The target is the thioredoxin-like protein YdfQ from Bacillales: MKKVHELTTIKMTEEFLQNHALSFLFVSRPDCSVCHAVLPKLRELLDKYPQIHLGHIDASKVEEVAEKFLIFTVPIMLLMIEGKEYIREDRFVRFDQLEEKLDQIYEMYTE

The starting binder is an antibody Fv: VH: QVQLVQSGAEVKKPGASVKVSCKAFGYTFTSLMLHWVRQAPGQGLEWVGWITLYYGNTNYAQKFQGRVTMTRDTSISTAYMELSRLRSDDTAVYYCARLKLGYGLFDIWGQGTMVTVSS VL: DIQMTQSPSSVSASVGDRVTIACRASESIGDVLNWYQQRPGKAPQLLIYAADTLESGVPSRFSGSGSGTDFTLTINSLQPEDFATYYCQQQLGKYATFGGGTKLEIK

The site combines a helix bearing acidic E63, E64 and E67, a largely hydrophobic loop from L70 to V74, and flanking loops carrying R29, D31, R91 and F92. Binder residues are marked VH or VL and numbered sequentially along each chain; unmarked residues are the target's. All structures and binding effects here are computed, and none has been tested experimentally. Each variant modifies the template, the best design so far.

Q: In CDR-H3, VH G102 makes backbone hydrogen bonds with F72 and V74, and VH Y103 hydrogen-bonds to D31. What follows from VH G102→S + VH Y103→H?

A: Predicted binding is much weaker, with no reliable placement of the antibody. The loop may need glycine to lie against the target's backbone, though either change could be responsible.

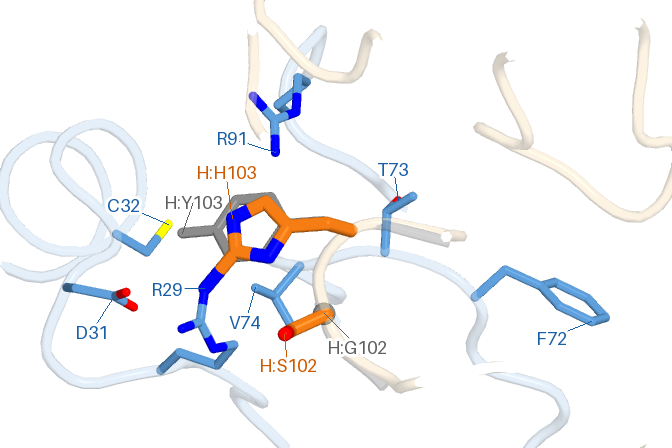
VH G102→S + VH Y103→H, with old side chains gray, new ones orange, and target residues including D31, F72 and V74 blue. Only one of the repeated predictions is pictured each time, with dashes for its possible hydrogen bonds; the text goes by what most predictions agree on, which may be fewer bonds.

Q: VH L53 has a backbone hydrogen bond to E67, and VL K94 rests against F72. What about VH L53→P + VL K94→R?

A: Predicted binding is essentially unchanged, so the template stays. Proline only grazes E67, while arginine keeps the F72 contact and VH L99 joins it, perhaps offsetting the lost bond.

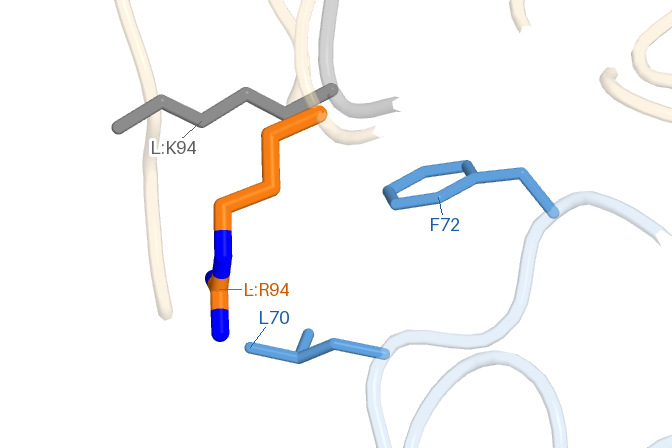
VL K94→R beside L70 and F72.

Q: VH L101 touches A59, A66, I71 and F72, and its backbone bonds to R29. Its neighbour bonds to D31. How does VH L101→V + VH Y103→E fare?

A: The variant is predicted to bind about as tightly, and is not kept. Valine retains only A59 and A66, but glutamate forms a salt bridge with R29 and a backbone bond with F72. These effects may cancel.

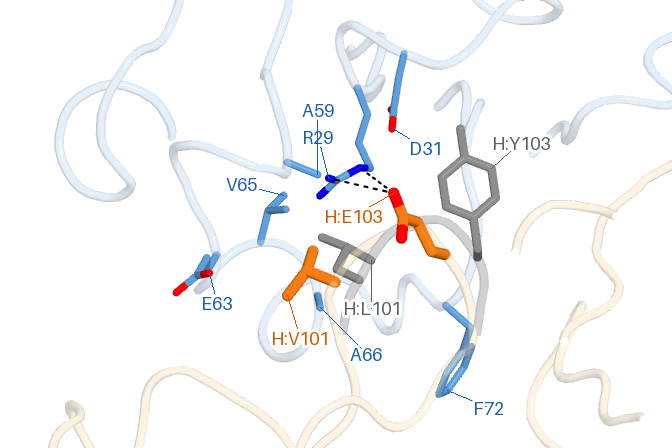
VH L101→V + VH Y103→E near R29, A59, A66 and F72.

Q: VH Y103 bonds to D31, while VL G30 merely brushes R91 and F92. What does VH Y103→D + VL G30→L do?

A: It is predicted to destabilize the complex greatly, and no dependable binding arrangement emerges. Aspartate may be too short to mimic glutamate, or leucine may crowd CDR-L1.

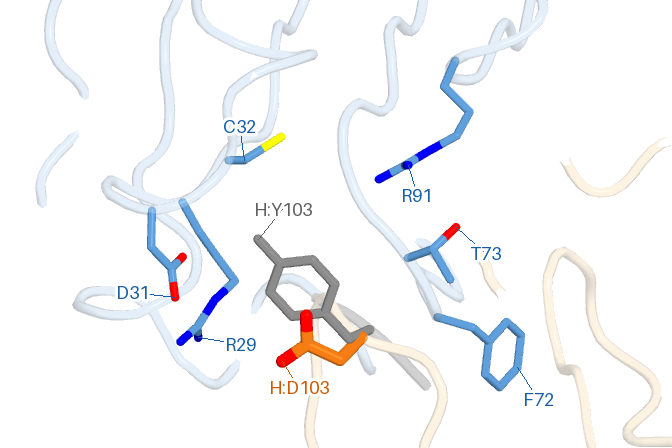
VH Y103→D with R29, D31 and F72.

Q: Consider VL G30→W + VL Y49→K. The glycine skims R91 and F92, and the framework tyrosine skims D31. How does binding respond?

A: Predicted binding is far weaker, and the antibody's position becomes uncertain. Both bulky replacements of VL G30 accompany large losses, suggesting limited room, although neither is tested alone.

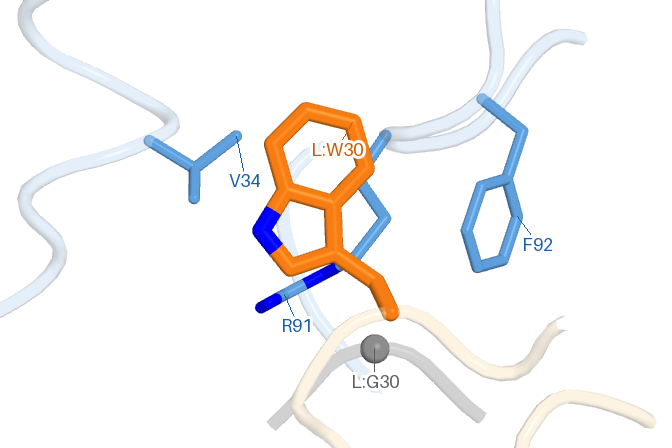
VL G30→W near V34, R91 and F92.

Q: VH Y55 lies against E67 and bonds to it through its backbone, while VH G104 pairs with the backbone of F72. What comes of VH Y55→F + VH G104→R?

A: This variant is predicted to bind much more weakly, without a well-defined pose. Phenylalanine removes only a hydroxyl, so putting arginine at a closely paired glycine seems the likelier cause.

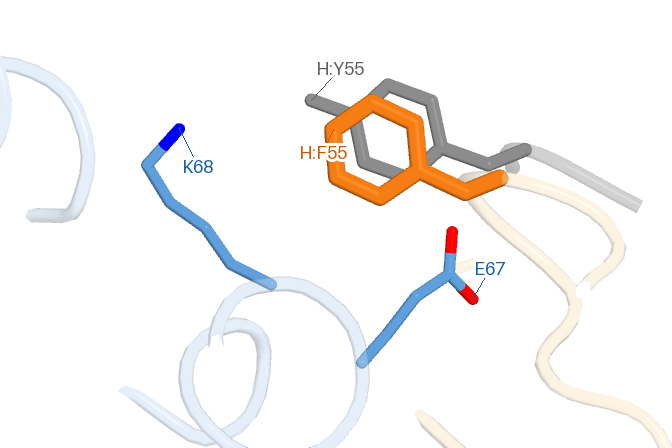
VH Y55→F beside E67 and K68, overlaid on the template's pose.

Q: VH Y54 in CDR-H2 also makes a backbone hydrogen bond to E67. What happens with VH Y54→R?

A: The change is predicted to strengthen binding and enters the template. The same bond remains and no salt bridge appears, so the contacts do not explain the gain. Longer-range attraction to the acidic helix is plausible.

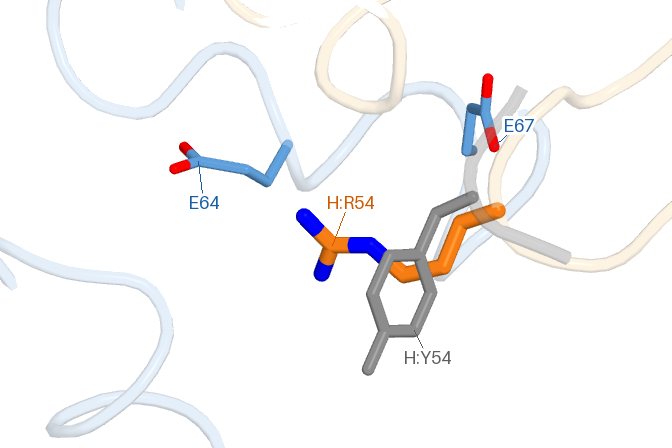
VH Y54→R near E64 and E67.

Q: VH W50 covers L70 and F72. What is the effect of VH W50→L?

A: Predicted binding is weaker. Leucine reaches F72 but not L70, and VL L92 loses its backbone bond to T73, although VH L32 gains one to E67. The broad indole ring probably fills this hydrophobic patch better.

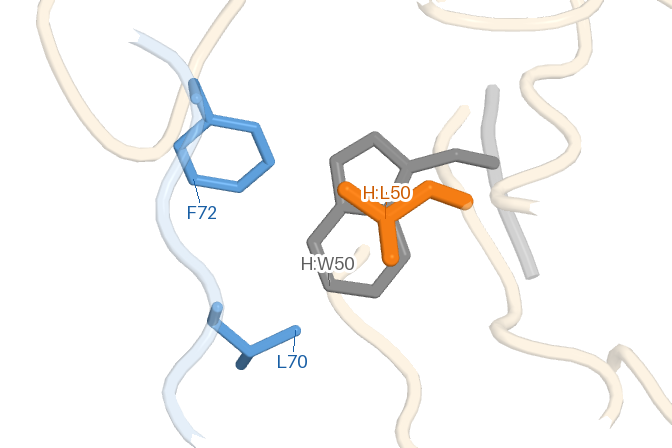
VH W50→L beside L70 and F72.

Q: VH L32 sits against E63, and VL K94 against F72. Where does VH L32→R + VL K94→P lead?

A: The pair is predicted to stabilize the complex greatly, and both changes carry forward. Arginine keeps the E63 contact and adds a salt bridge, while proline still meets F72. Matching the acid with a positive charge likely helps, and proline may stiffen CDR-L3, but their contributions cannot be separated.

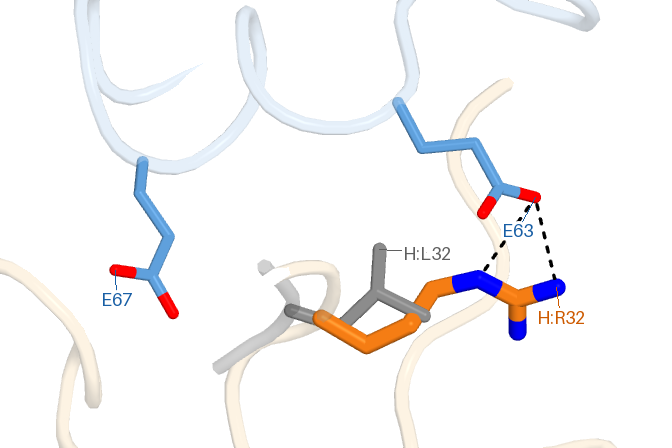
VH L32→R with E63 and E67.

Q: VH T52 nestles against E67. How does VH T52→H compare?

A: It is predicted to weaken binding sharply, leaving no trustworthy bound structure. The ring may be too large for a spot where CDR-H2 closely surrounds E67.

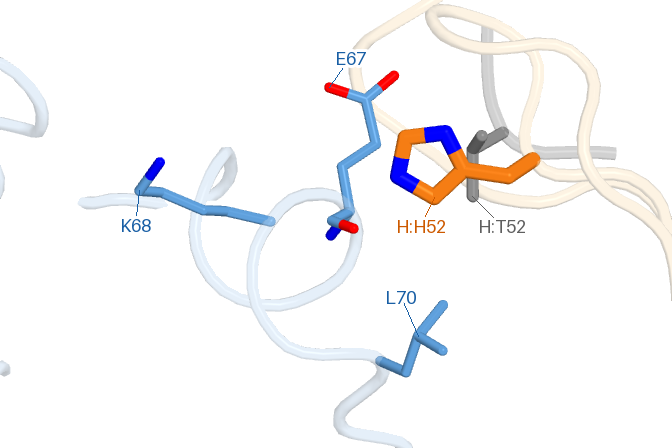
VH T52→H near E67, K68 and L70.

Q: VH L53 bonds to E67 through its backbone. VH L101 does so to R29, and touches A59, A66, I71 and F72. What about VH L53→P + VH L101→S?

A: This variant is predicted to bind more tightly and becomes the template. Proline hardly reaches E67, but serine hydrogen-bonds to the backbone of E63. VH K100 no longer sits near the like-charged R29, and a backbone bond with F72 passes from VH G102 to VH Y103. Since the proline appeared earlier in a neutral pair, serine may be helping CDR-H3 settle differently, though it is not tested alone.

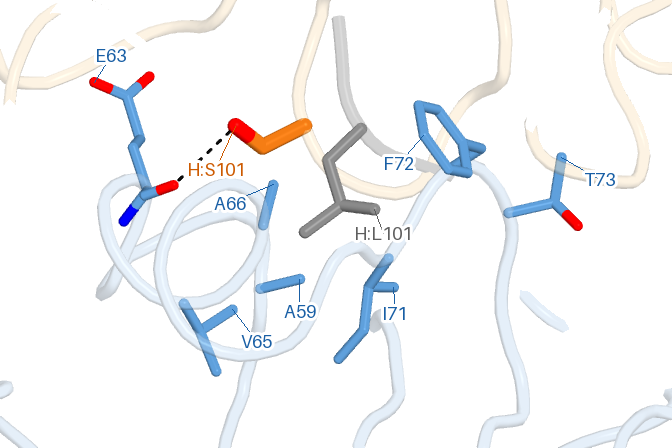
VH L101→S among A59, E63, A66 and F72.

Q: VL I29 lightly touches F92, and VL G93 lightly touches F72. What does VL I29→L + VL G93→Y bring?

A: The pair is predicted to destabilize the complex. Both new residues stay marginal to the interface. VH M33 trades L70 for A66, and VL L92 loses its bond to T73, so the cost may be indirect.

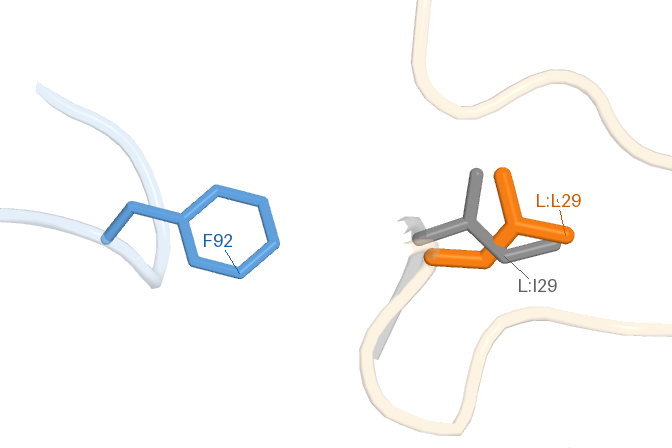
VL I29→L beside F92.

Q: VH S31 grazes the helix's glutamates, and the backbone of VH G102 now bonds to R29 and V74. How does VH S31→T + VH G102→L turn out?

A: Predicted binding is much weaker. Threonine gains contacts with E64 and E67, but leucine presses on R29 and V74 without either of glycine's bonds. VH S101 also leaves E63, suggesting that the added bulk displaces the loop.

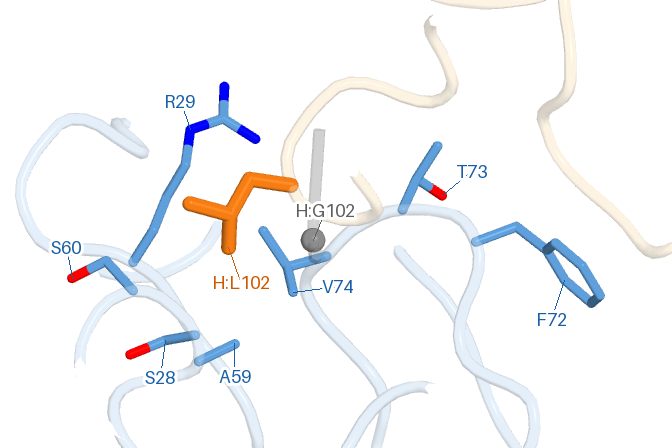
VH G102→L among R29, F72, T73 and V74.

Q: VH L34→I + VH G102→L pairs the same glycine replacement with a change at a residue lacking steady target contact. What is the result?

A: Again the variant is predicted to bind far more weakly. VH L102 meets R29 and V74, this time keeping the V74 bond, yet VH S101 still loses E63. The isoleucine makes no lasting contact, so the shared leucine is the likely cause.

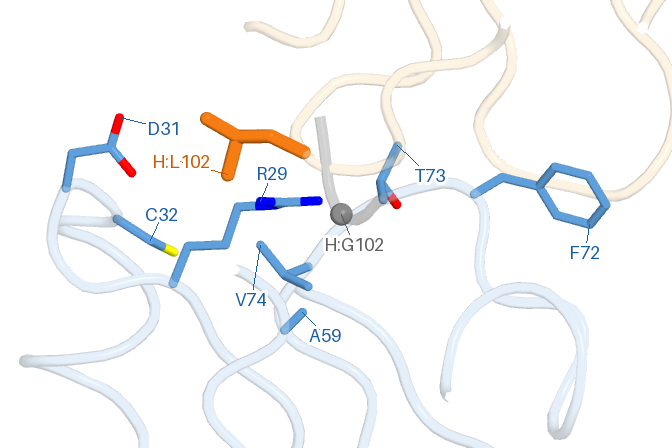
VH G102→L with R29, D31 and V74.

Q: VH S101 bonds to the backbone of E63, and VH G104 to that of F72. What follows from VH S101→V + VH G104→L?

A: The changes are predicted to weaken binding greatly, and the antibody cannot be placed reliably. Valine lacks serine's hydroxyl but was tolerated in an earlier pair, which casts more suspicion on replacing the glycine.

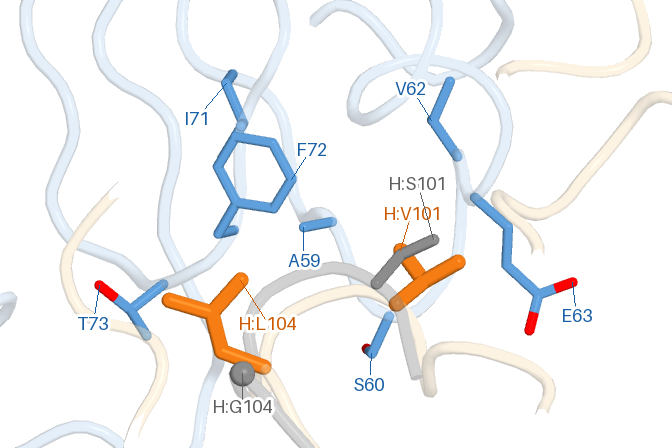
VH S101→V + VH G104→L near E63 and F72, overlaid on the template's pose.

Q: VH R32 has a salt bridge with E63 and a backbone bond to E67, while VH M33 touches E67, L70 and F72. How does VH R32→H + VH M33→F fare?

A: Predicted binding is stronger, and the template takes both changes. Histidine hydrogen-bonds to E63 and keeps the E67 bond, while phenylalanine adds A66 to methionine's contacts. A polar partner for E63 together with fuller packing may outweigh the lost salt bridge.

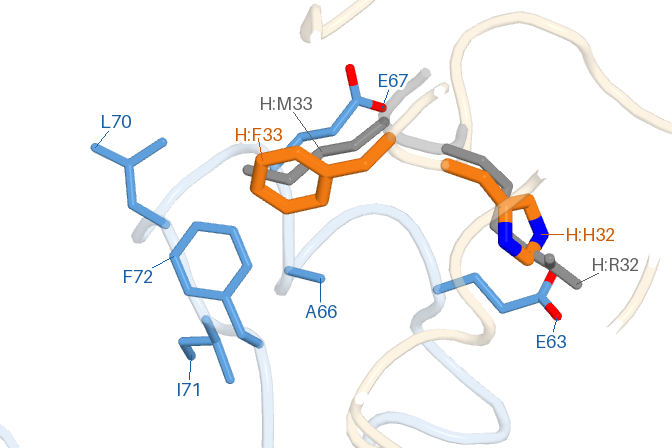
VH R32→H + VH M33→F with E63, A66, E67, L70 and F72.

Q: VH S31 only brushes E63, E64 and E67, whereas VH S101 bonds to the backbone of E63. What happens with VH S31→Y + VH S101→L?

A: The pair is predicted to destabilize the complex severely. Tyrosine lies against E63 and E64, and leucine against E63 and A66, but the hydrogen bonds to E63 from both VH H32 and the former VH S101 disappear. Covering an acid while removing its polar partners is probably costly.

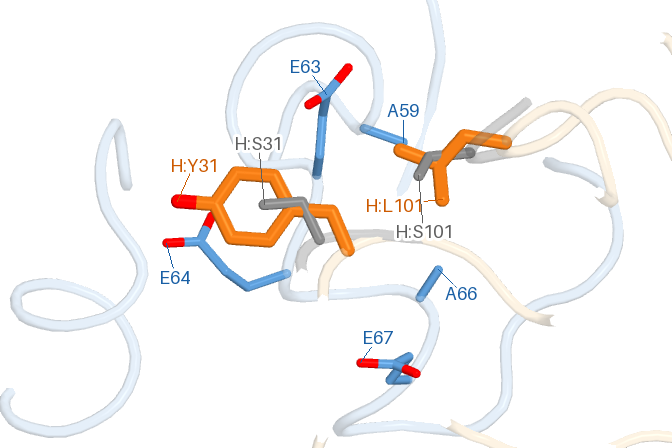
VH S31→Y + VH S101→L near E63, E64 and A66.

The best design overall is: VH: QVQLVQSGAEVKKPGASVKVSCKAFGYTFTSHFLHWVRQAPGQGLEWVGWITPRYGNTNYAQKFQGRVTMTRDTSISTAYMELSRLRSDDTAVYYCARLKSGYGLFDIWGQGTMVTVSS VL: DIQMTQSPSSVSASVGDRVTIACRASESIGDVLNWYQQRPGKAPQLLIYAADTLESGVPSRFSGSGSGTDFTLTINSLQPEDFATYYCQQQLGPYATFGGGTKLEIK

It carries VH L32→H + VH M33→F + VH L53→P + VH Y54→R + VH L101→S + VL K94→P. Its interface is confidently modelled, and it is predicted to bind much more tightly than the starting antibody.

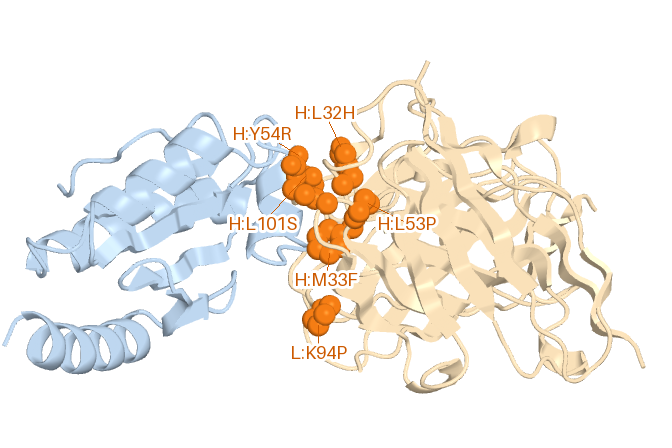
The final complex, with the target pale blue, the binder pale orange, and side chains that differ from the start as orange spheres.

Along the acidic helix, the predictions favor polar or basic partners: histidine or arginine at VH 32 and serine at VH 101 for E63, with arginine at VH 54 and a compact threonine at VH 52 beside E67. Around F72 they favor broad, mostly hydrophobic packing from VH F33, VH W50, VH L99 and VL P94. On the flanks, the favored design keeps VH Y103 hydrogen-bonded to the target's D31, and VL D31 in a salt bridge with R91.

The predictions also favor glycine at VH 102 and VH 104, where the binder's backbone pairs with V74 and F72; every variant replacing either has much weaker predicted binding. They argue against a bulky ring at VH 52, a smaller side chain at VH 50, and covering E63 without hydrogen bonds, and more tentatively against bulk at VL 30.